# A nanobody interface on a helix and sheet edge of acylphosphatase

A protein surface that mixes hydrophobic, polar and charged groups poses a difficult chemical problem: a binder has to cover the nonpolar atoms without leaving buried polar groups unpaired or bringing like charges together. The site examined here, on acylphosphatase from a Spirochaetaceae bacterium, is of this kind, comprising a helix, the strands beside it and nearby loops. The binder is a 121-residue nanobody.

Target sequence: MDEKPVKAFTATVTGRVQGVGFRFSTQRKAKELGLSGFVQNRMDGAVRVVAEGNPEALSLLATWLSKGPPGAFVRNVHIENHQPHGSYNGFTVEF

Starting nanobody: EVQLVESGGGLVQPGGSLRLSCAASGRTSGIQTMGWFRQAPGKGRELVASINLRFGLTYYPDSVEGRFTISRDNAKRMVYLQMNSLRAEDTAVYYCAASRSPRLRTGYAYWGQGTQVTVSS

Co-folded model of the target and the binder:
């Protein structure tokens, strides 16, 4: 009844986005939206977000990522939409 | 004062295709989502496709999934609906709609006048 189509994206968030609480804030927001997946810092300074869930929640998360938490300066959010992996348990912070 | 103008409707045979276009003008900054709704005679208005304009995330109900495709050209302020494998039950007035919200299914405040699509032998 509340089952919605499952979709997925991978977002690459660039700017001054590491060391500012971005990963924790993303996890919190994704959990609020009922999304599964993970967030991680990349070695090039970007933040990578993989999210799966209903398209409505994904649209809201993508919009939030373009602002990020206080202290972040988001230059760009690049999103690649793709098939869901389907095996994530909750939304985690990864390395 | 956002204006939406639909075009591309018409008469088509079952199994055929049509491409609808929606031109947006006026104060379009801040529009985040656009979509297509349809209303058949005696029925309520239903969403058949929507798109987040910035990120390209799309939604389709099951009734049209795989047959209809929404796309956008942000530079031209255009949104399109490609309708394939059309059936008699797709006959309706099709409306373009826009929202200042990133929500894909609700919050549509701006509407076009509609374009008729008729699927008939």
């Amino acid at each position: 009844m509340d089952e919605k189509p499952v979709k997925a994206f991978t977002a690459t968030v660039t700017g001054r986005v590491q060391g500012v609480g971005f990963r924790f804030s993303t996890q919190r927001k994704a959990k609020e939206l009922g999304l599964s997946g993970f967030v991680q810092n990349r070695m090039d300074g970007a933040v990578r977000v993989v999210a799966e869930g209903n398209p409505e929640a994904l649209s809201l998360l993508a919009t939030w990522l373009s602002k990020g938490p206080p202290g972040a300066f988001v230059r760009n959010v690049h999103i690649e939409n793709h098939q869901p992996h389907g095996s994530y348990n909750g939304f985690t912070v990864e390395f | 004062e956002v204006q939406l103008v639909e075009s591309g409707g018409g008469l088509v045979q079952p199994g055929g295709s049509l491409r609808l276009s929606c031109a947006a003008s006026g104060r379009t900054s801040g529009i985040q989502t656009m979509g297509w709704f349809r209303q058949a005679p005696g029925k309520g208005r239903e969403l058949v496709a929507s798109i987040n304009l910035r990120f390209g995330l799309t939604y389709y109900p099951d009734s049209v999934e795989g047959r209809f495709t929404i796309s956008r050209d942000n530079a031209k302020r255009m949104v399109y609906l490609q309708m394939n494998s059309l059936r008699a039950e797709d006959t309706a007035v099709y409306y373009c709609a826009a929202s200042r919200s990133p929500r894909l299914r609700t919050g549509y405040a701006y509407w076009g006048q509609g374009t008729q699509v008729t699927v008939s032998s």

Residues are numbered sequentially along each chain, without an antibody numbering scheme. All structures and outcomes are computed, and none has experimental confirmation. Each variant is made from the best design so far and compared with it.

## CDR3 and the start of the target helix

Mutating the binder's arginine 103 to asparagine makes predicted affinity much lower. Arg103 lies against target Glu56 and Leu60, whereas the variant has no reliable modelled pose. Asparagine probably lacks both the reach to cover the leucine and the positive charge to complement the glutamate. Arg103 stays.

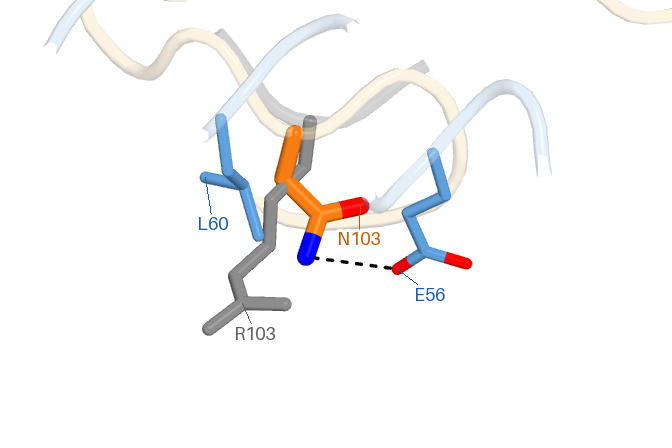
Binder arginine 103 to asparagine beside target Glu56 and Leu60, with the old side chain in gray, the new one in orange and target residues in blue. Throughout, dashed lines are the polar contacts of just the one model drawn; some don't hold up in repeat predictions, and the text doesn't count them.

Next to the starting design, the variant with arginine 105 changed to tyrosine is predicted to bind far better. Arg105 hydrogen-bonds to target Glu56 through its backbone but places a positive charge near target Lys4. Tyrosine keeps that bond, packs against Lys4 and Glu56, and adds hydrogen bonds to target Asn54 and the Glu56 backbone. Binder Tyr59 also settles against target Lys4 and Pro55, although binder Arg103 leaves target Leu60. A neutral, polar ring appears to replace repulsion with useful contact, and Tyr105 is carried forward.

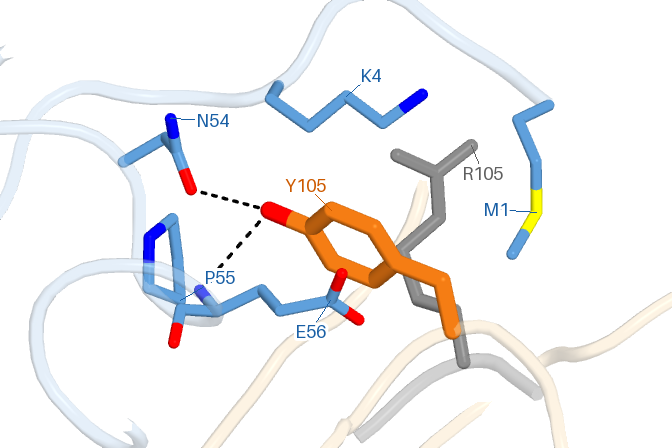
Binder arginine 105 to tyrosine, with target Lys4, Asn54, Pro55 and Glu56.

If leucine 104 is changed to tyrosine, the best design so far is expected to remain much the better binder. Leu104 rests on target Pro55, Glu56 and Ser59, and its backbone hydrogen-bonds to Glu56. With tyrosine, the complex cannot be modelled with confidence. The larger ring may not suit this closely held position, and leucine is retained.

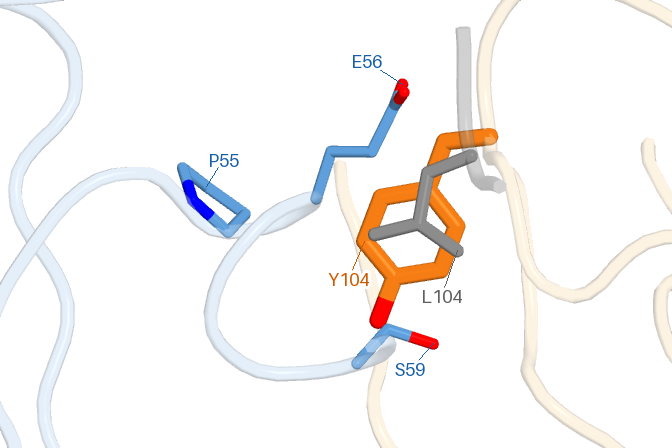
Binder leucine 104 to tyrosine, with target Pro55, Glu56 and Ser59.

## CDR2 along the helix and neighbouring strands

The binder with asparagine 52 changed to tyrosine should, by prediction, bind less avidly than the best design so far. Asn52 hydrogen-bonds to target Ser59. Tyrosine instead packs on that serine and hydrogen-bonds to target Thr63, while the backbone of binder Phe55 gains a bond to target Asn81. These contacts do not explain the decline, though the ring may be too bulky to sit comfortably against the helix. The mutation is dropped.

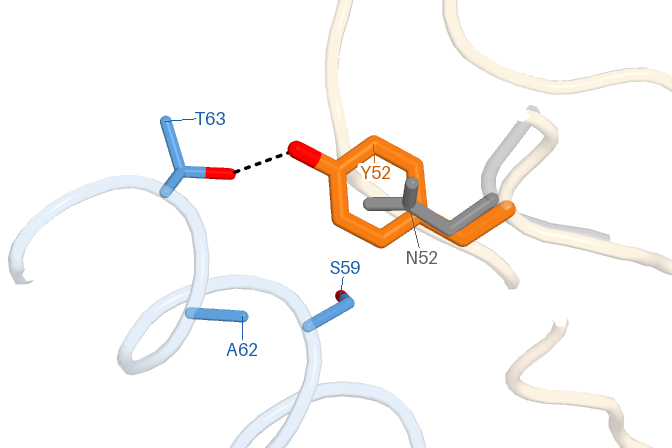
Binder asparagine 52 to tyrosine, with target Ser59, Ala62 and Thr63.

Changing the binder's tyrosine 59 to valine is predicted to be detrimental to binding. Tyr59 spans target Lys4, Pro5 and Pro55, but valine reaches only Pro55. Binder Tyr105 also loses its hydrogen bonds to target Asn54 and the Glu56 backbone, which suggests that the two tyrosines support each other. The bond from binder Phe55 to target Asn81 appears again without making up the difference, so Tyr59 stays.

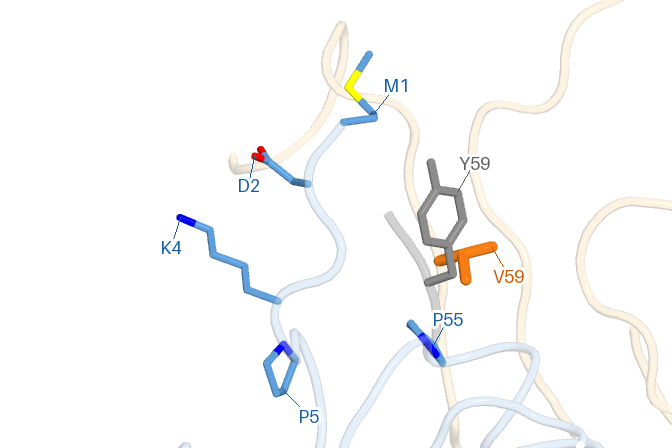
Binder tyrosine 59 to valine, with target Lys4, Pro5 and Pro55.

With phenylalanine 55 changed to histidine and leucine 57 to proline, the computed verdict on binding is much worse. Binder Phe55 covers target Ala62, Val77 and Ile79, and binder Leu57 meets target Phe9, Leu58 and Ser59. The double variant yields no dependable pose. Histidine brings polarity to a hydrophobic patch and proline constrains the backbone, but their effects cannot be separated. Neither is kept.

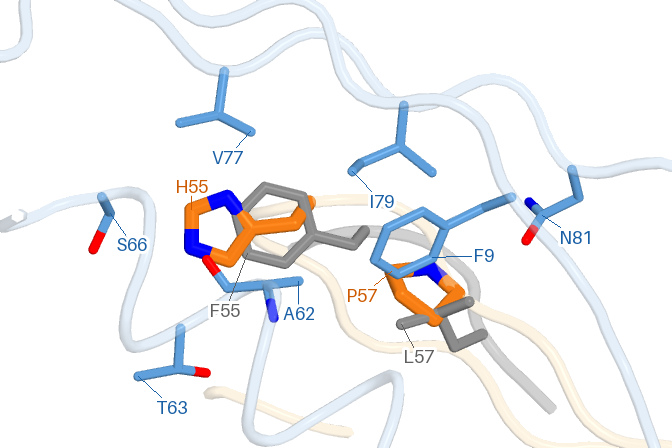
Binder phenylalanine 55 to histidine and leucine 57 to proline, with target Phe9, Ala62, Val77 and Ile79.

## The flanks of the CDR3 contact

After mutation of tyrosine 105 to asparagine, predicted affinity turns out much lower. The binder's tyrosine packs on target Lys4 and Glu56 and hydrogen-bonds to Asn54 and Glu56, while asparagine only grazes Glu56. Binder Tyr59 loses target Pro5, although binder Phe55 gains its backbone bond to target Asn81. Since asparagine is also neutral, the value of tyrosine probably lies in its reach and ring surface as well as its lack of charge. Tyr105 remains.

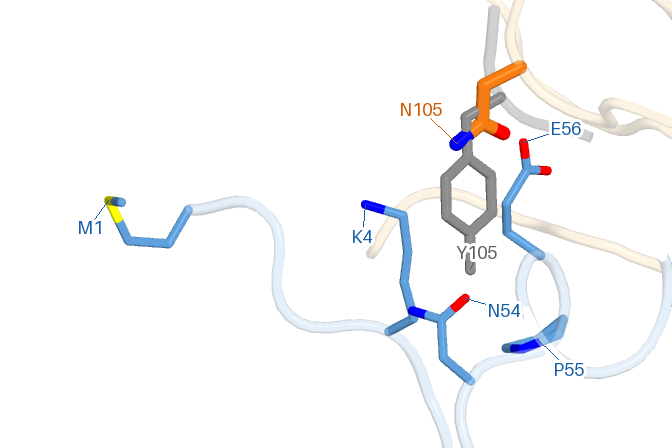
Binder tyrosine 105 to asparagine, with target Lys4, Asn54, Pro55 and Glu56.

Compared with the best design so far, the proline 102 to lysine variant is modelled as binding far worse. Binder Pro102 sits on target Leu60 and Thr63, with a backbone hydrogen bond to target Ser59. With lysine there, no convincing pose emerges. The proline ring may both fix the loop's shape and offer a compact nonpolar surface, which a flexible, charged side chain would do poorly. Proline is retained.

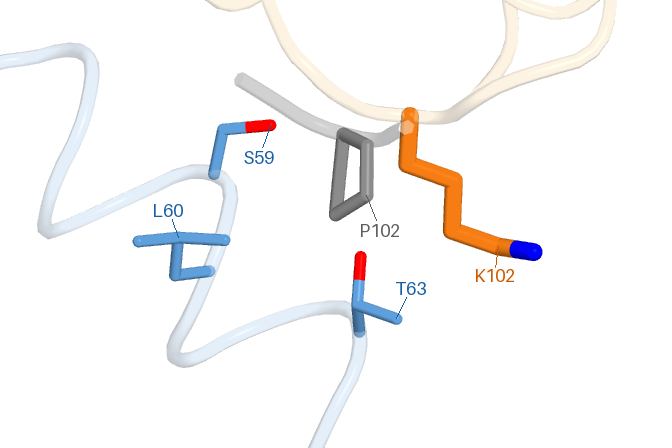
Binder proline 102 to lysine, with target Ser59, Leu60 and Thr63.

## CDR2 and the helix–sheet junction

If threonine 58 becomes methionine, the best design so far is roughly matched in predicted binding. Either binder residue only brushes target Pro55, so the longer side chain seems to find nothing further to engage. Binder Tyr59 loses contact with target Lys4, at little apparent cost. Thr58 stays.

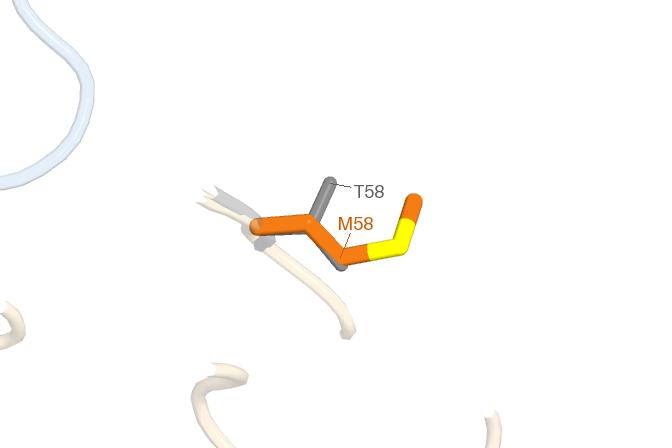
Binder threonine 58 to methionine, with no target residue close enough to be drawn.

The binder with leucine 57 changed to isoleucine is expected to bind more avidly than the best design so far. Isoleucine preserves the packing on target Phe9, Leu58 and Ser59 and adds Pro55. The backbone of binder Phe55 bonds to target Asn81, but it also does so in variants that fare worse. Branching closer to the backbone may simply fit this hydrophobic junction better. Ile57 is carried forward.

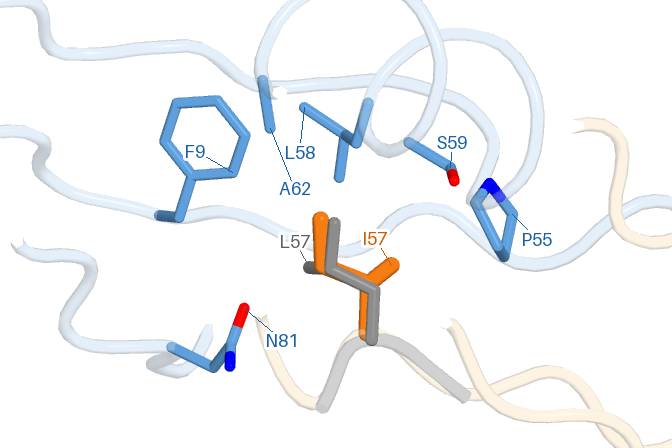
Binder leucine 57 to isoleucine, with target Phe9, Pro55, Leu58, Ser59 and Asn81.

For binding to the target, phenylalanine 55 to isoleucine is computed to be strongly detrimental. Isoleucine still touches target Ala62 and Ile79 but loses Val77 and the backbone bond to Asn81. Binder Ile57 also parts from target Phe9, and the salt bridge between framework Glu65 and target Lys7 disappears. A new hydrogen bond from binder Arg54 to the backbone of target Ala62 does not compensate. Hydrophobicity alone appears insufficient here, and Phe55 is kept.

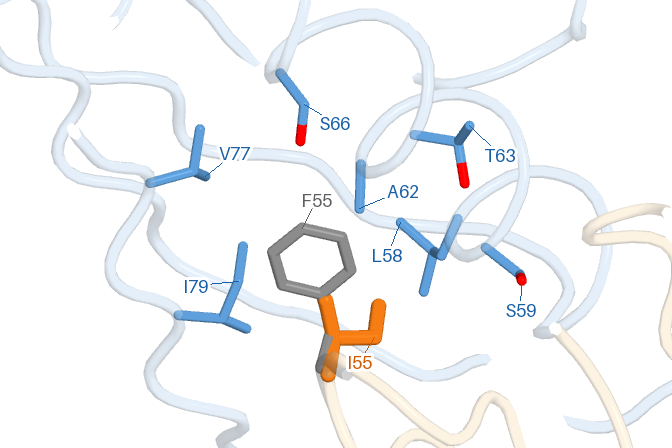
Binder phenylalanine 55 to isoleucine, with target Ala62, Val77 and Ile79.

With phenylalanine 55 changed to valine, predicted binding is greatly worsened. Like isoleucine, valine retains target Ala62 and Ile79 while losing Val77 and the backbone bond to Asn81, this time without the wider disruption. The shared losses suggest that a flat ring is needed to span the patch from helix to strand. Phenylalanine again stays.

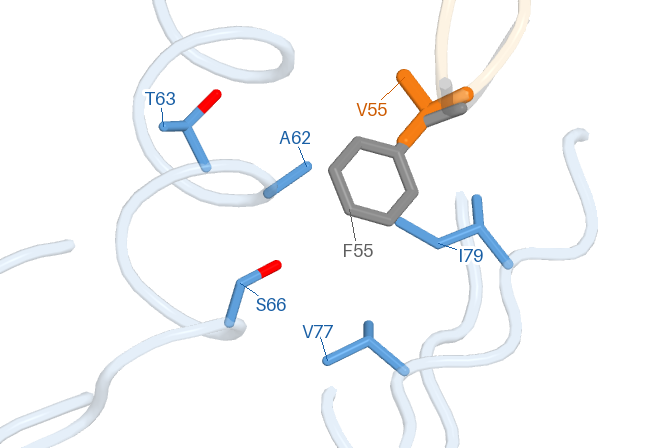
Binder phenylalanine 55 to valine, with target Ala62, Val77 and Ile79.

When asparagine 52 is changed to leucine and glycine 56 to asparagine, predicted affinity turns out higher. Binder Leu52 trades the hydrogen bond to target Ser59 for packing on it. Binder Gly56 makes only marginal contact with target Asn81, whereas Asn56 forms a backbone hydrogen bond to it. Binder Ile57 gives up target Pro55. The side-chain bond at position 52 thus seems dispensable, but neither mutation can be credited alone. Both are carried forward.

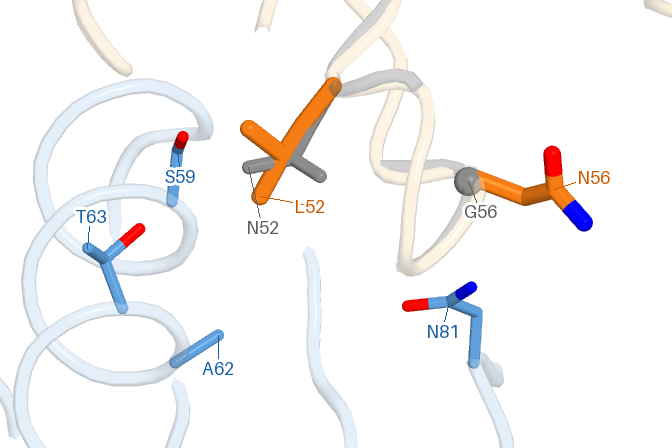
Binder asparagine 52 to leucine and glycine 56 to asparagine, with target Ser59 and Asn81.

## The helix face and its borders

Next to the best design so far, the leucine 104 to phenylalanine variant is predicted to bind worse. Phenylalanine keeps the packing on target Pro55, Glu56 and Ser59 and the backbone bond to Glu56. The losses lie elsewhere: binder Ile57 leaves target Ser59, and binder Tyr59 leaves target Lys4 and Pro5. Taken with the tyrosine result, this suggests that a ring at position 104 crowds the interface and displaces CDR2. Leu104 is retained.

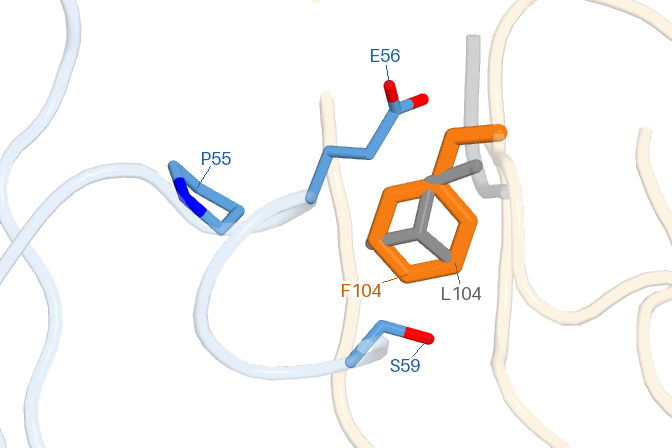
Binder leucine 104 to phenylalanine, with target Pro55, Glu56 and Ser59.

If glutamine 32 becomes isoleucine and isoleucine 57 returns to leucine, the best design so far is expected to remain the better binder by a wide margin. Gln32, in CDR1, skims target Thr63, while Ile32 makes no consistent contact. Binder Leu57 keeps target Phe9 and Leu58 but exchanges Ser59 for Pro55, and binder Arg103 loses target Leu60. The direction agrees with the earlier preference for Ile57, but these small shifts do not explain the size of the decline or assign it to either mutation. Both are discarded.

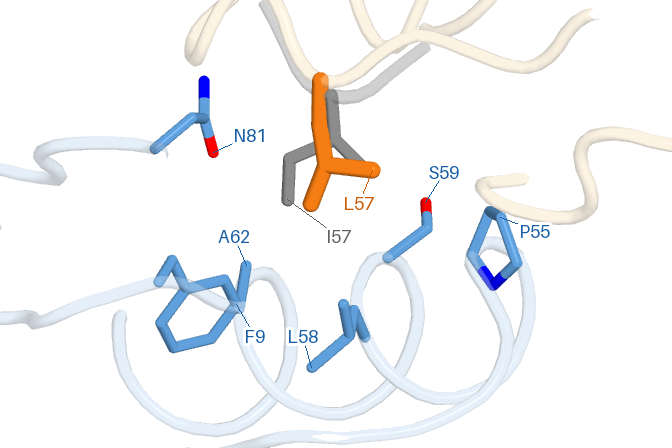
Binder isoleucine 57 to leucine, with target Phe9, Pro55, Leu58 and Ser59.

The binder with phenylalanine 55 changed to tryptophan and isoleucine 57 to glutamine should, by prediction, bind far less avidly than the best design so far. The original pair covers the hydrophobic surface formed by target Phe9, Leu58, Ala62, Val77 and Ile79, and the variant has no trustworthy pose. Tryptophan may be too large, glutamine too polar, or both. Neither is adopted.

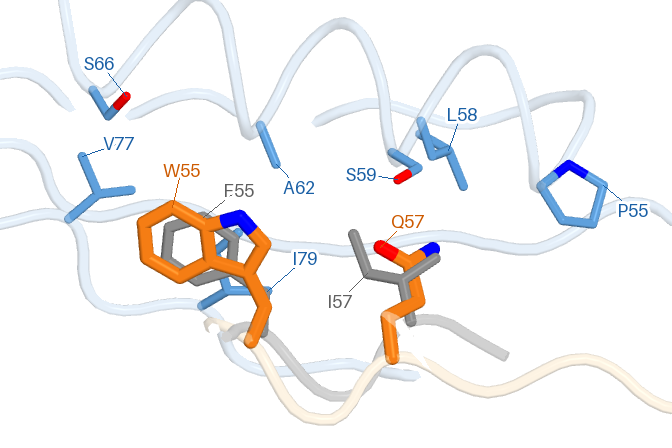
Binder phenylalanine 55 to tryptophan and isoleucine 57 to glutamine, with target Leu58, Ser59, Ala62, Val77 and Ile79.

## The complete interface

The best design overall carries asparagine 52 to leucine, glycine 56 to asparagine, leucine 57 to isoleucine and arginine 105 to tyrosine. It is predicted to bind far better than the starting nanobody, and its interface is modelled with confidence.

Final nanobody: EVQLVESGGGLVQPGGSLRLSCAASGRTSGIQTMGWFRQAPGKGRELVASILLRFNITYYPDSVEGRFTISRDNAKRMVYLQMNSLRAEDTAVYYCAASRSPRLYTGYAYWGQGTQVTVSS

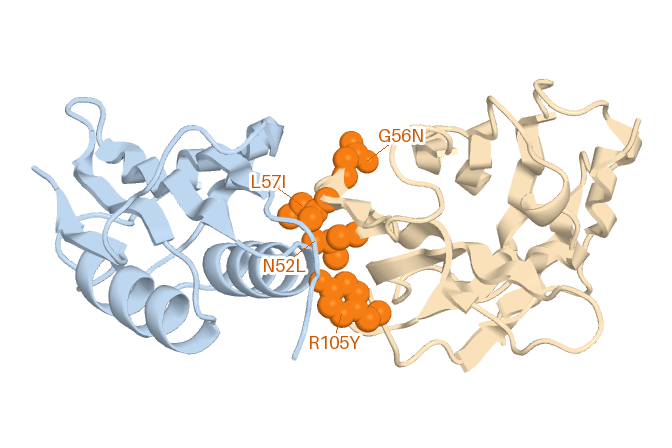
The final complex, with the target in pale blue, the binder in pale orange and side chains that differ from the start as orange spheres.

## What the target asks of a binder

At the helix–sheet junction, the predictions favor closely fitted hydrophobic side chains: binder Phe55 across target Ala62, Val77 and Ile79, and binder Ile57 against target Phe9, Leu58 and Ser59. Binder Leu52 and Asn56 are favored as a pair, packing on target Ser59 and bonding through the backbone to target Asn81, respectively.

Along the helix, they favor a compact proline at binder position 102, a long, positive arginine at 103 and leucine at 104. In the final model, Arg103 packs on target Leu60 and forms a salt bridge with target Glu56. Around target Lys4 and the start of the helix, they favor tyrosines at binder positions 59 and 105, which supply broad packing and, at 105, hydrogen bonds. Binder Arg54 also bonds to target Ser66, and framework Glu65 pairs with target Lys7, though neither position is tested.

The predictions argue against positive charge near target Lys4, shorter side chains at binder positions 55, 59, 103 and 105, aromatic rings at 52 and 104, and lysine at 102. They also disfavor the paired changes that bring polar groups to the hydrophobic patch under positions 55 and 57.